How does a binder grip a site made of loops, where greasy isoleucines lie among charged side chains and glycines? It has to cover the hydrophobic parts while giving any polar group it buries a partner. That is the problem posed by this patch of bacterial serine acetyltransferase, and our binder is a nanobody.

The target: MSTNLGFTIPRHVFGPGLSIAHWGSIVVHPDVRVGKNCRIHSAVNIGVFNEKCPIIGDNVYIAPGAKLFGGIIIGNNVTIGANAVVNKDVPSNVTVGGIPAKIISENNSSGLIVKGYERACRK

The starting nanobody: EVQLVESGGGLVQAGGSLRLSCVASGITDNTGAQAWYRQPPGNERDWVATIKKDMTLYADSVKGRFTVSRDNAKNTLYLQMNSLEPEDTATYYCWDQQYKIWGQGTLVTVSS

Folding the sequences together gives this model.
């Protein structure tokens, strides 16, 4: 695995449209799988627990300091709040927060991801 | 020994349908995620669909046309593919998250 200054993001983990709002200590295990248009902030860790890594859908917003681990599924269009610790599956189209993370609203991530890909696809 | 065996691939004309199966043997725990990937000729393996329990996720390119499902009693993962197009031509692989294993693949060829 390649490691860049201040973060570890393996080449094959993220789908197209990854947006990194602030480069910093971001560590992602190579077995993590993430869909397209993910927006990720600094101090995020996405890692293994009990031999399994998260599988994350499309259009997911990951706020600063979030920790995601274990064999969980994060659905599409999810917002993960700052410093959340996510260790359970999250359905699509919700916002989660807290330690451990719980659903705190049914707002999706549409206002928080980079929209350039969506505008290009409309044509 | 843990094995995944895909079947159901073949040659189909554009607009047609196929149903792929992935039979898992030696797996007694079905709480993890399972997924379909595909590798078009000369290209990298692309994600297609994922299922865990009742939660399903699809790549945009197949959403609305493909359906992933699982029969827990038969330890079998399915991919129903409708409205097939030539760009769906690929070797399709199933993947198990817990054991981190792939099947050997089943070839789908969609002719125009």
């Amino acid at each position: 695995m390649s490691t860049n200054l201040g973060f570890t993001i393996p080449r094959h983990v993220f789908g197209p449209g990854l947006s990194i709002a602030h480069w910093g200590s971001i560590v992602v295990h190579p077995d993590v799988r993430v869909g397209k248009n993910c927006r990720i902030h600094s101090a995020v860790n996405i890692g293994v627990f009990n031999e399994k890594c998260p599988i994350i859908g499309d259009n997911v917003y990951i706020a600063p300091g979030a920790k995601l681990f274990g064999g969980i599924i994060i659905g599409n269009n999810v917002t993960i709040g700052a410093n959340a610790v996510v260790n359970k599956d999250v359905p699509s189209n919700v916002t989660v927060g807290g330690i451990p993370a719980k659903i705190i609203s049914e707002n999706n991530s549409s206002g928080l991801i980079v929209k350039g890909y969506e505008r290009a696809c409309r044509k | 020994e843990v094995q995944l065996v895909e079947s159901g691939g073949g040659l189909v004309q554009a607009g047609g349908s196929l149903r792929l199966s992935c039979v898992a043997s030696g797996i007694t725990d079905n709480t993890g995620a399972q997924a379909w990937y595909r590798q078009p000729p000369g290209n990298e393996r692309d994600w297609v669909a994922t299922i865990k329990k009742d939660m399903t996720l699809y790549a945009d390119s197949v959403k609305g046309r493909f359906t992933v499902s699982r029969d827990n009693a038969k330890n079998t993962l399915y991919l129903q593919m409708n409205s097939l197009e030539p760009e769906d031509t690929a070797t399709y692989y199933c993947w198990d998250q817990q054991y981190k294993i792939w099947g050997q693949g089943t070839l789908v060829t969609v002719s125009s």

All structures and binding effects here are computed, and none is measured. Residues are numbered sequentially along each chain, without an antibody numbering scheme. Each trial mutates the best design so far and is compared with it.

## Trial 1: T50A and L57M

How do T50A and L57M together affect predicted binding? It becomes more favourable, and both carry forward.

In the binder's CDR2, T50 rests against target I55, whereas the smaller alanine only grazes I55 and I73. Flexible M57 keeps leucine's contacts with target I73 and G75 and adds I74. Binder Q97 also gains target G71, and binder W102 gains target R33. The nanobody may be settling more snugly, but neither mutation can claim the credit alone.

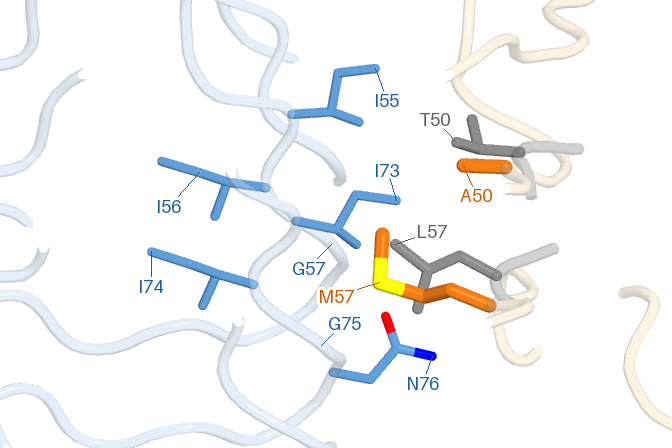
L57M and T50A near target I55 and I73 to G75, with old side chains in gray, new ones in orange and target residues in blue. Each close-up shows one of several predicted models, with close polar atoms joined by dashes; a bond that most other predictions lack is treated as absent in the text.

## Trial 2: T31N

What is the predicted binding outcome of T31N? No meaningful shift, so threonine stays.

Binder T31, in CDR1, hydrogen bonds to target K52, while asparagine finds no lasting partner. The bond seems dispensable, perhaps because water serves the lysine about as well.

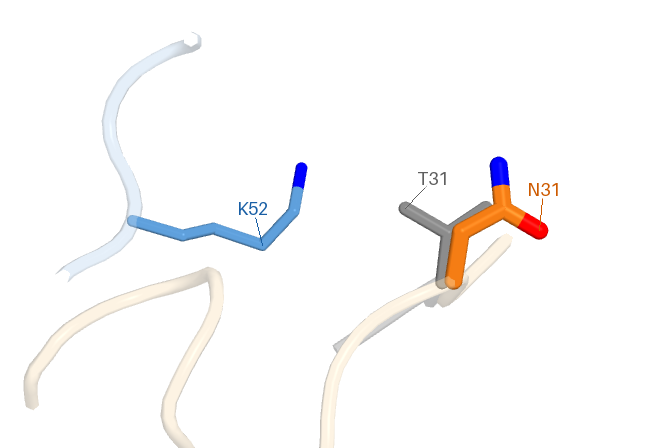
T31N beside target K52.

## Trial 3: W95H

Is the W95H variant predicted to be a poorer binder? Yes, it is, and we keep tryptophan.

W95, in the binder's CDR3, lies against target D31, R33 and I55. Histidine holds none of them steadily, and binder D46 loses its salt bridge to target K36. The smaller, more polar ring probably cannot cover the same surface.

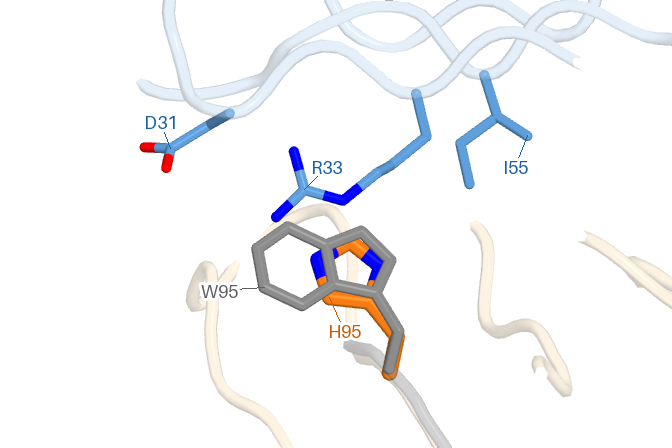
W95H with target D31, R33 and I55.

## Trial 4: Q97Y

Q97Y: keep or toss? Toss, as predicted binding worsens sharply.

Binder Q97, also in CDR3, nestles among target K52, I55 and G71 and hydrogen bonds to the backbone of C53. With tyrosine, no reliable bound arrangement emerges. A bulky ring presumably cannot reproduce the fit of a slender amide.

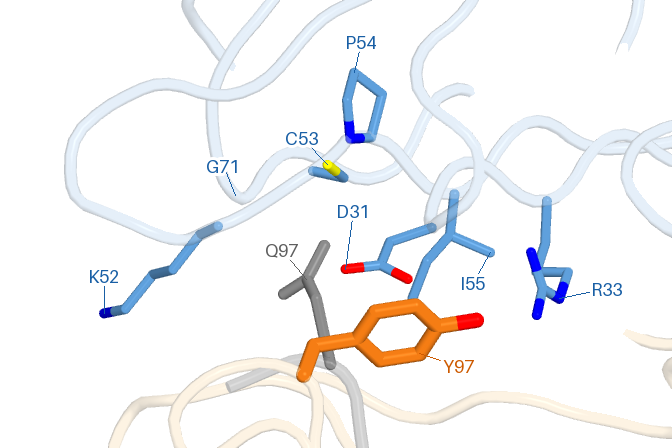
Q97Y near target K52, C53, I55 and G71.

## Trial 5: W95E

Is the W95E variant predicted to bind more strongly? No, it appears weaker and is dropped.

Glutamate might seem a partner for target R33, but it keeps none of tryptophan's contacts steadily. Binder M57 gains target G57, while binder T31, D46 and W47 lose contacts. As with histidine, the likely problem is the loss of a broad hydrophobic face.

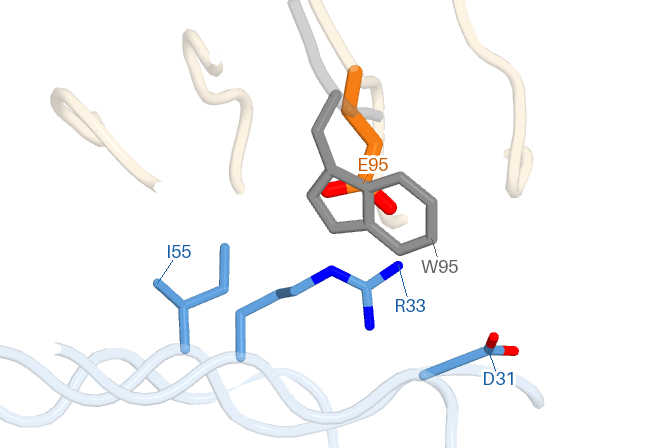
W95E with target D31, R33 and I55.

## Trial 6: M57Y

What does M57Y do to the computed favourability of binding? It goes up, making this the best design so far.

Tyrosine keeps target I73 and G75 but gives up I74, and binder M55 loses target D89, so the contacts alone do not explain the gain. A flat, rigid ring may lie better over glycine's exposed backbone than a floppy methionine does.

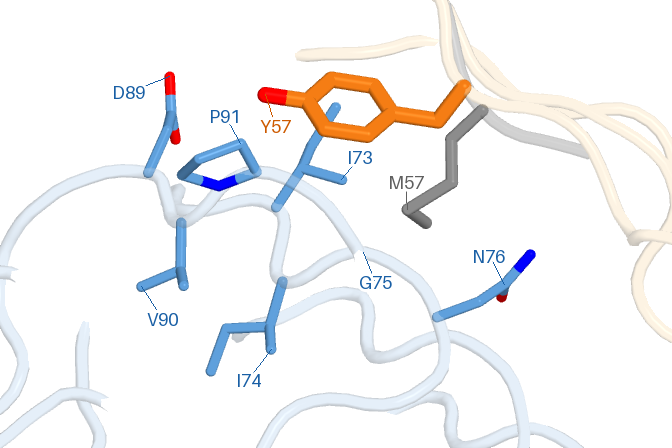
M57Y beside target I73, I74 and G75.

## Trial 7: Q97V

What outcome is predicted for Q97V? A large reduction in binding, so glutamine stays.

In the best design so far, binder Q97 hydrogen bonds to the backbone of both target C53 and I72. Valine's side chain cannot make such bonds, and the complex has no dependable placement. With large and small replacements both faring badly, glutamine's reach and polar tip look important.

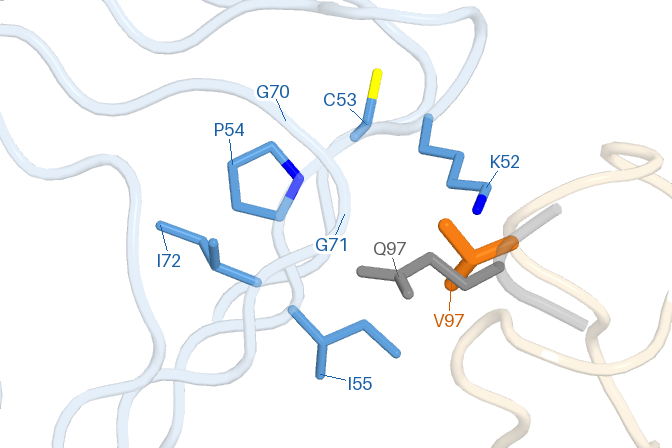
Q97V near target C53, I55, G71 and I72.

## Trial 8: G32Y

Does G32Y give a poorer predicted binder? Yes, and it is set aside.

Binder G32, in CDR1, hardly reaches target K52. Tyrosine does lean on that lysine, but binder Q97 loses its contact there and binder A33 loses target I73. The ring may buy its contact by unsettling its neighbours.

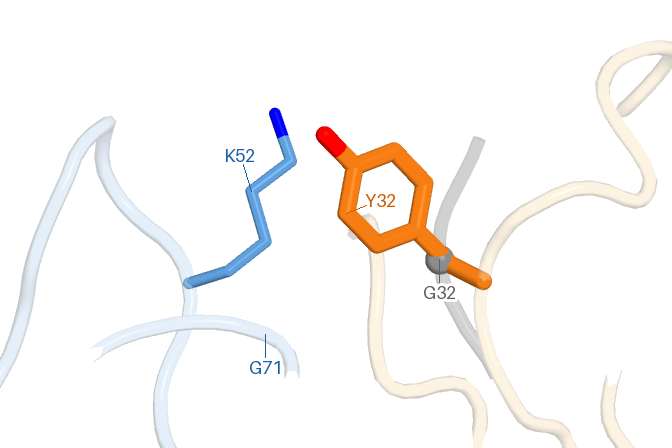
G32Y near target K52 and G71.

## Trial 9: K100E

Should we keep or toss K100E? Toss, because modelled binding is far worse.

Binder K100, in CDR3, forms a salt bridge with target D31. Glutamate reverses the charge, and no convincing complex is predicted. Repulsion from D31, and perhaps from target E51, is the natural explanation.

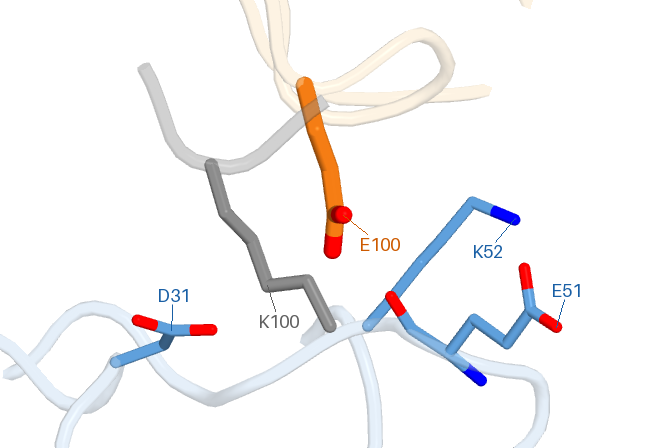
K100E with target D31, E51 and K52.

## Trial 10: A59Y and K100R

Do A59Y and K100R together strengthen predicted binding? No, it appears much weaker, and neither is kept.

Arginine preserves the salt bridge to target D31 and hydrogen bonds to the backbone of E51. In CDR2, binder A59 only brushes target D58 and N76, while tyrosine presses against K36 and D58. These contacts do not explain the drop, and we cannot assign it to either mutation.

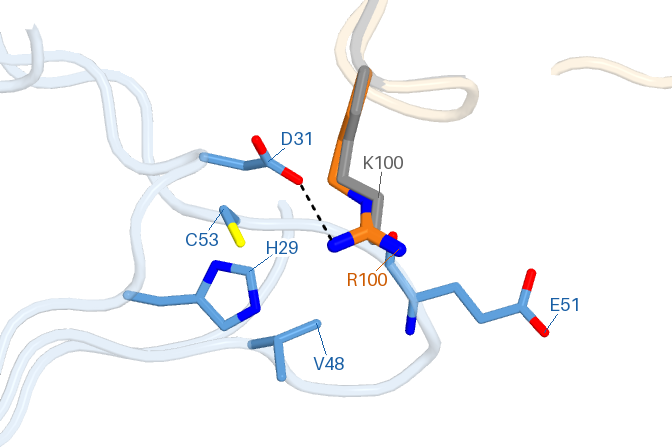
K100R near target D31 and E51.

## Trial 11: K52L and Y57V

How does predicted binding respond to K52L and Y57V? It becomes far less favourable, so both are discarded.

The binder's own K52, in CDR2, lies along target I73, forms a salt bridge with D89 and hydrogen bonds to the backbone of G71. Leucine touches I72 and I73 but makes neither polar link. Valine still meets target I73 and G75, and contacts shift elsewhere, with binder D60 losing its hydrogen bond to target N77. Losing lysine's charged tip is a plausible cause, though the smaller residue at 57 may contribute.

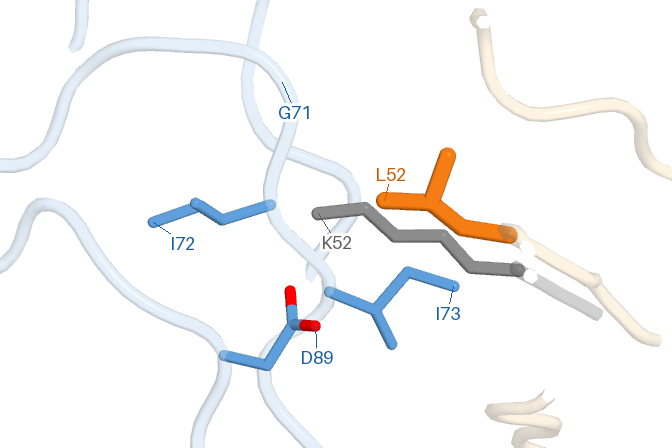
K52L with target G71, I72, I73 and D89.

## Trial 12: T31S and Y57L

What is the computed outcome of T31S with Y57L? Binding is reduced, and the pair is dropped.

Serine loses the hydrogen bond to target K52, while leucine retains target I73 and G75. Binder W47, D60 and W102 lose contacts, and D60 ends up near the like charge of target D58. Since T31N shed the same bond without cost, suspicion falls on Y57L, though this trial does not isolate it.

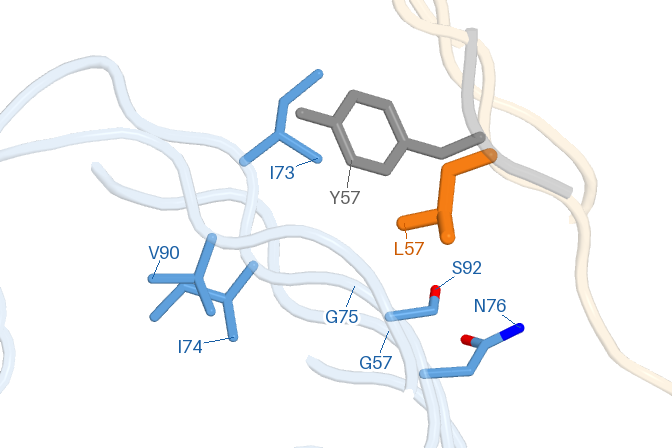
Y57L beside target I73 and G75.

## Trial 13: K52R

Is the K52R variant expected to bind more poorly? Yes, so lysine remains.

Arginine keeps the hydrogen bond to target G71, the contact with I73 and the salt bridge to D89, losing only the close packing against D89. Charge alone seems insufficient, and the wider guanidinium group may fit less neatly.

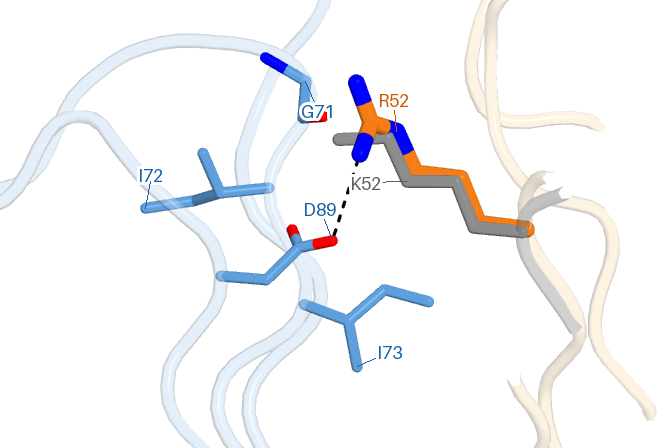
K52R with target G71, I73 and D89.

## Trial 14: Y57S and K100P

Y57S with K100P: keep or toss? Toss, since predicted binding worsens.

Serine merely skims target I73 and G75, which tyrosine covers. Proline still touches target D31 but cannot form a salt bridge. Binder M55 gains target I73, while binder Q97 loses target I55 and its bond to I72. Either mutation could account for the decline.

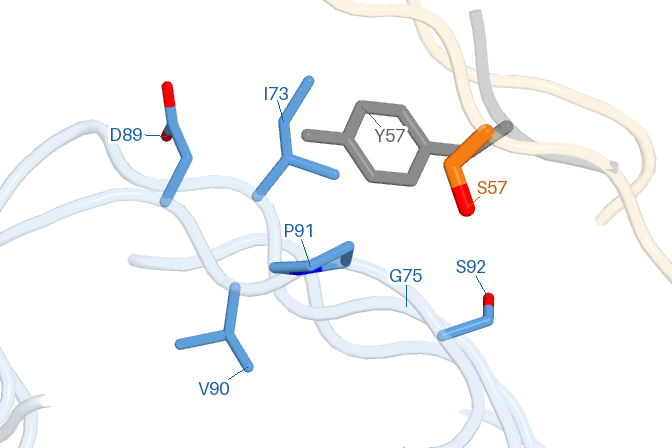
Y57S near target I73, G75 and S92.

## Trial 15: G32I and Y58P

Are G32I and Y58P together predicted to tighten binding? Yes, it appears stronger, and both carry forward.

Isoleucine rests on target K52, which glycine scarcely reaches, while binder Q97 and Q98 let go of it. In CDR2, proline keeps tyrosine's backbone hydrogen bond to target N76, and binder W47 gains target I56. Proline may stiffen the loop, or isoleucine may fit better than tyrosine did at 32. G32Y also touched the lysine, so that contact alone is no explanation.

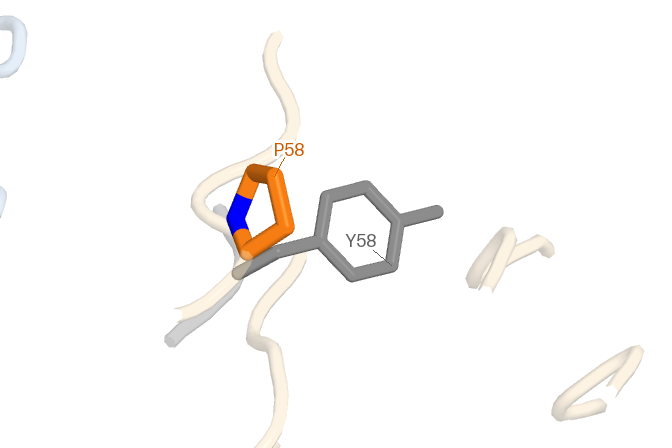
Y58P, with no target residue close enough to be drawn.

## Trial 16: A33P and K52A

How do A33P and K52A change the predicted favourability of binding? It falls steeply, and neither is retained.

In CDR1, binder A33 just grazes target I55, whereas proline contacts I55 and G71 to I73. Alanine at 52 keeps target I73 but loses the polar links to G71 and D89, and binder Q97 loses its bond to target I72. The added packing apparently cannot compensate, although proline could itself be disruptive.

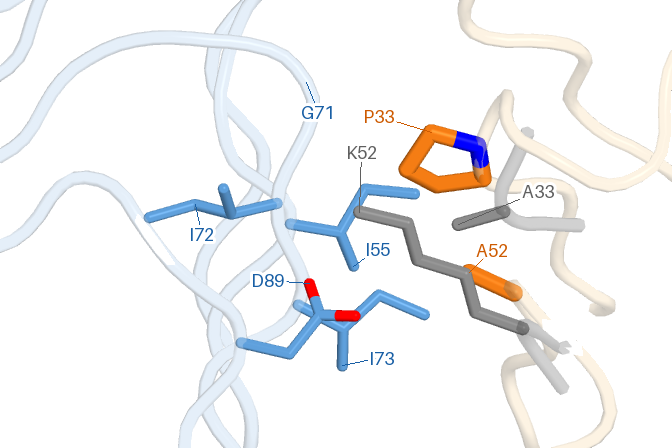
K52A and A33P near target I55, G71 to I73 and D89.

## What this target wants

The best design overall comes from trial 15 and carries G32I, T50A, L57Y and Y58P. It is predicted to bind far better than the start, with moderate confidence in the modelled interface.

Its sequence: EVQLVESGGGLVQAGGSLRLSCVASGITDNTIAQAWYRQPPGNERDWVAAIKKDMTYPADSVKGRFTVSRDNAKNTLYLQMNSLEPEDTATYYCWDQQYKIWGQGTLVTVSS

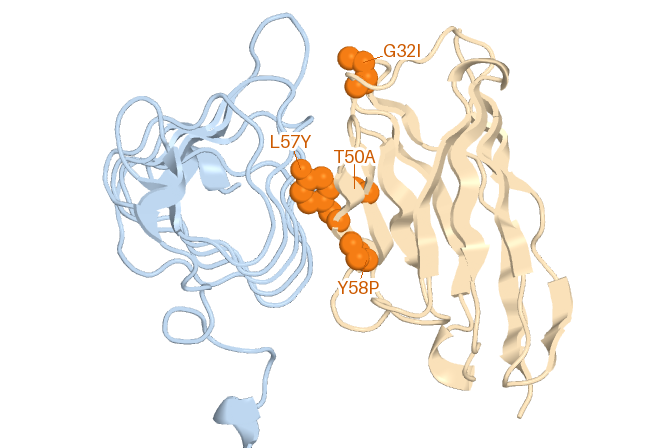
The final complex, with the target in pale blue, the binder in pale orange and side chains that differ from the start as orange spheres.

The predictions favour precisely placed polar groups on the binder: lysine at 52 for target D89 and the G71 backbone, glutamine at 97 for the C53 and I72 backbone, and a positive charge at 100, best supported as lysine, for target D31. Around these they favour broad aromatic faces, with W95 over target R33 and I55, and Y57 over target I73 and G75. Binder I32, A50 and P58 belong to improved designs, but each arrived with another mutation.

The predictions argue against a negative charge at 100, smaller polar residues at 95, tyrosine or valine at 97, tyrosine at 32 and even the conservative swap to arginine at 52. Extra contacts do not reliably help, especially when they come at the expense of those polar anchors.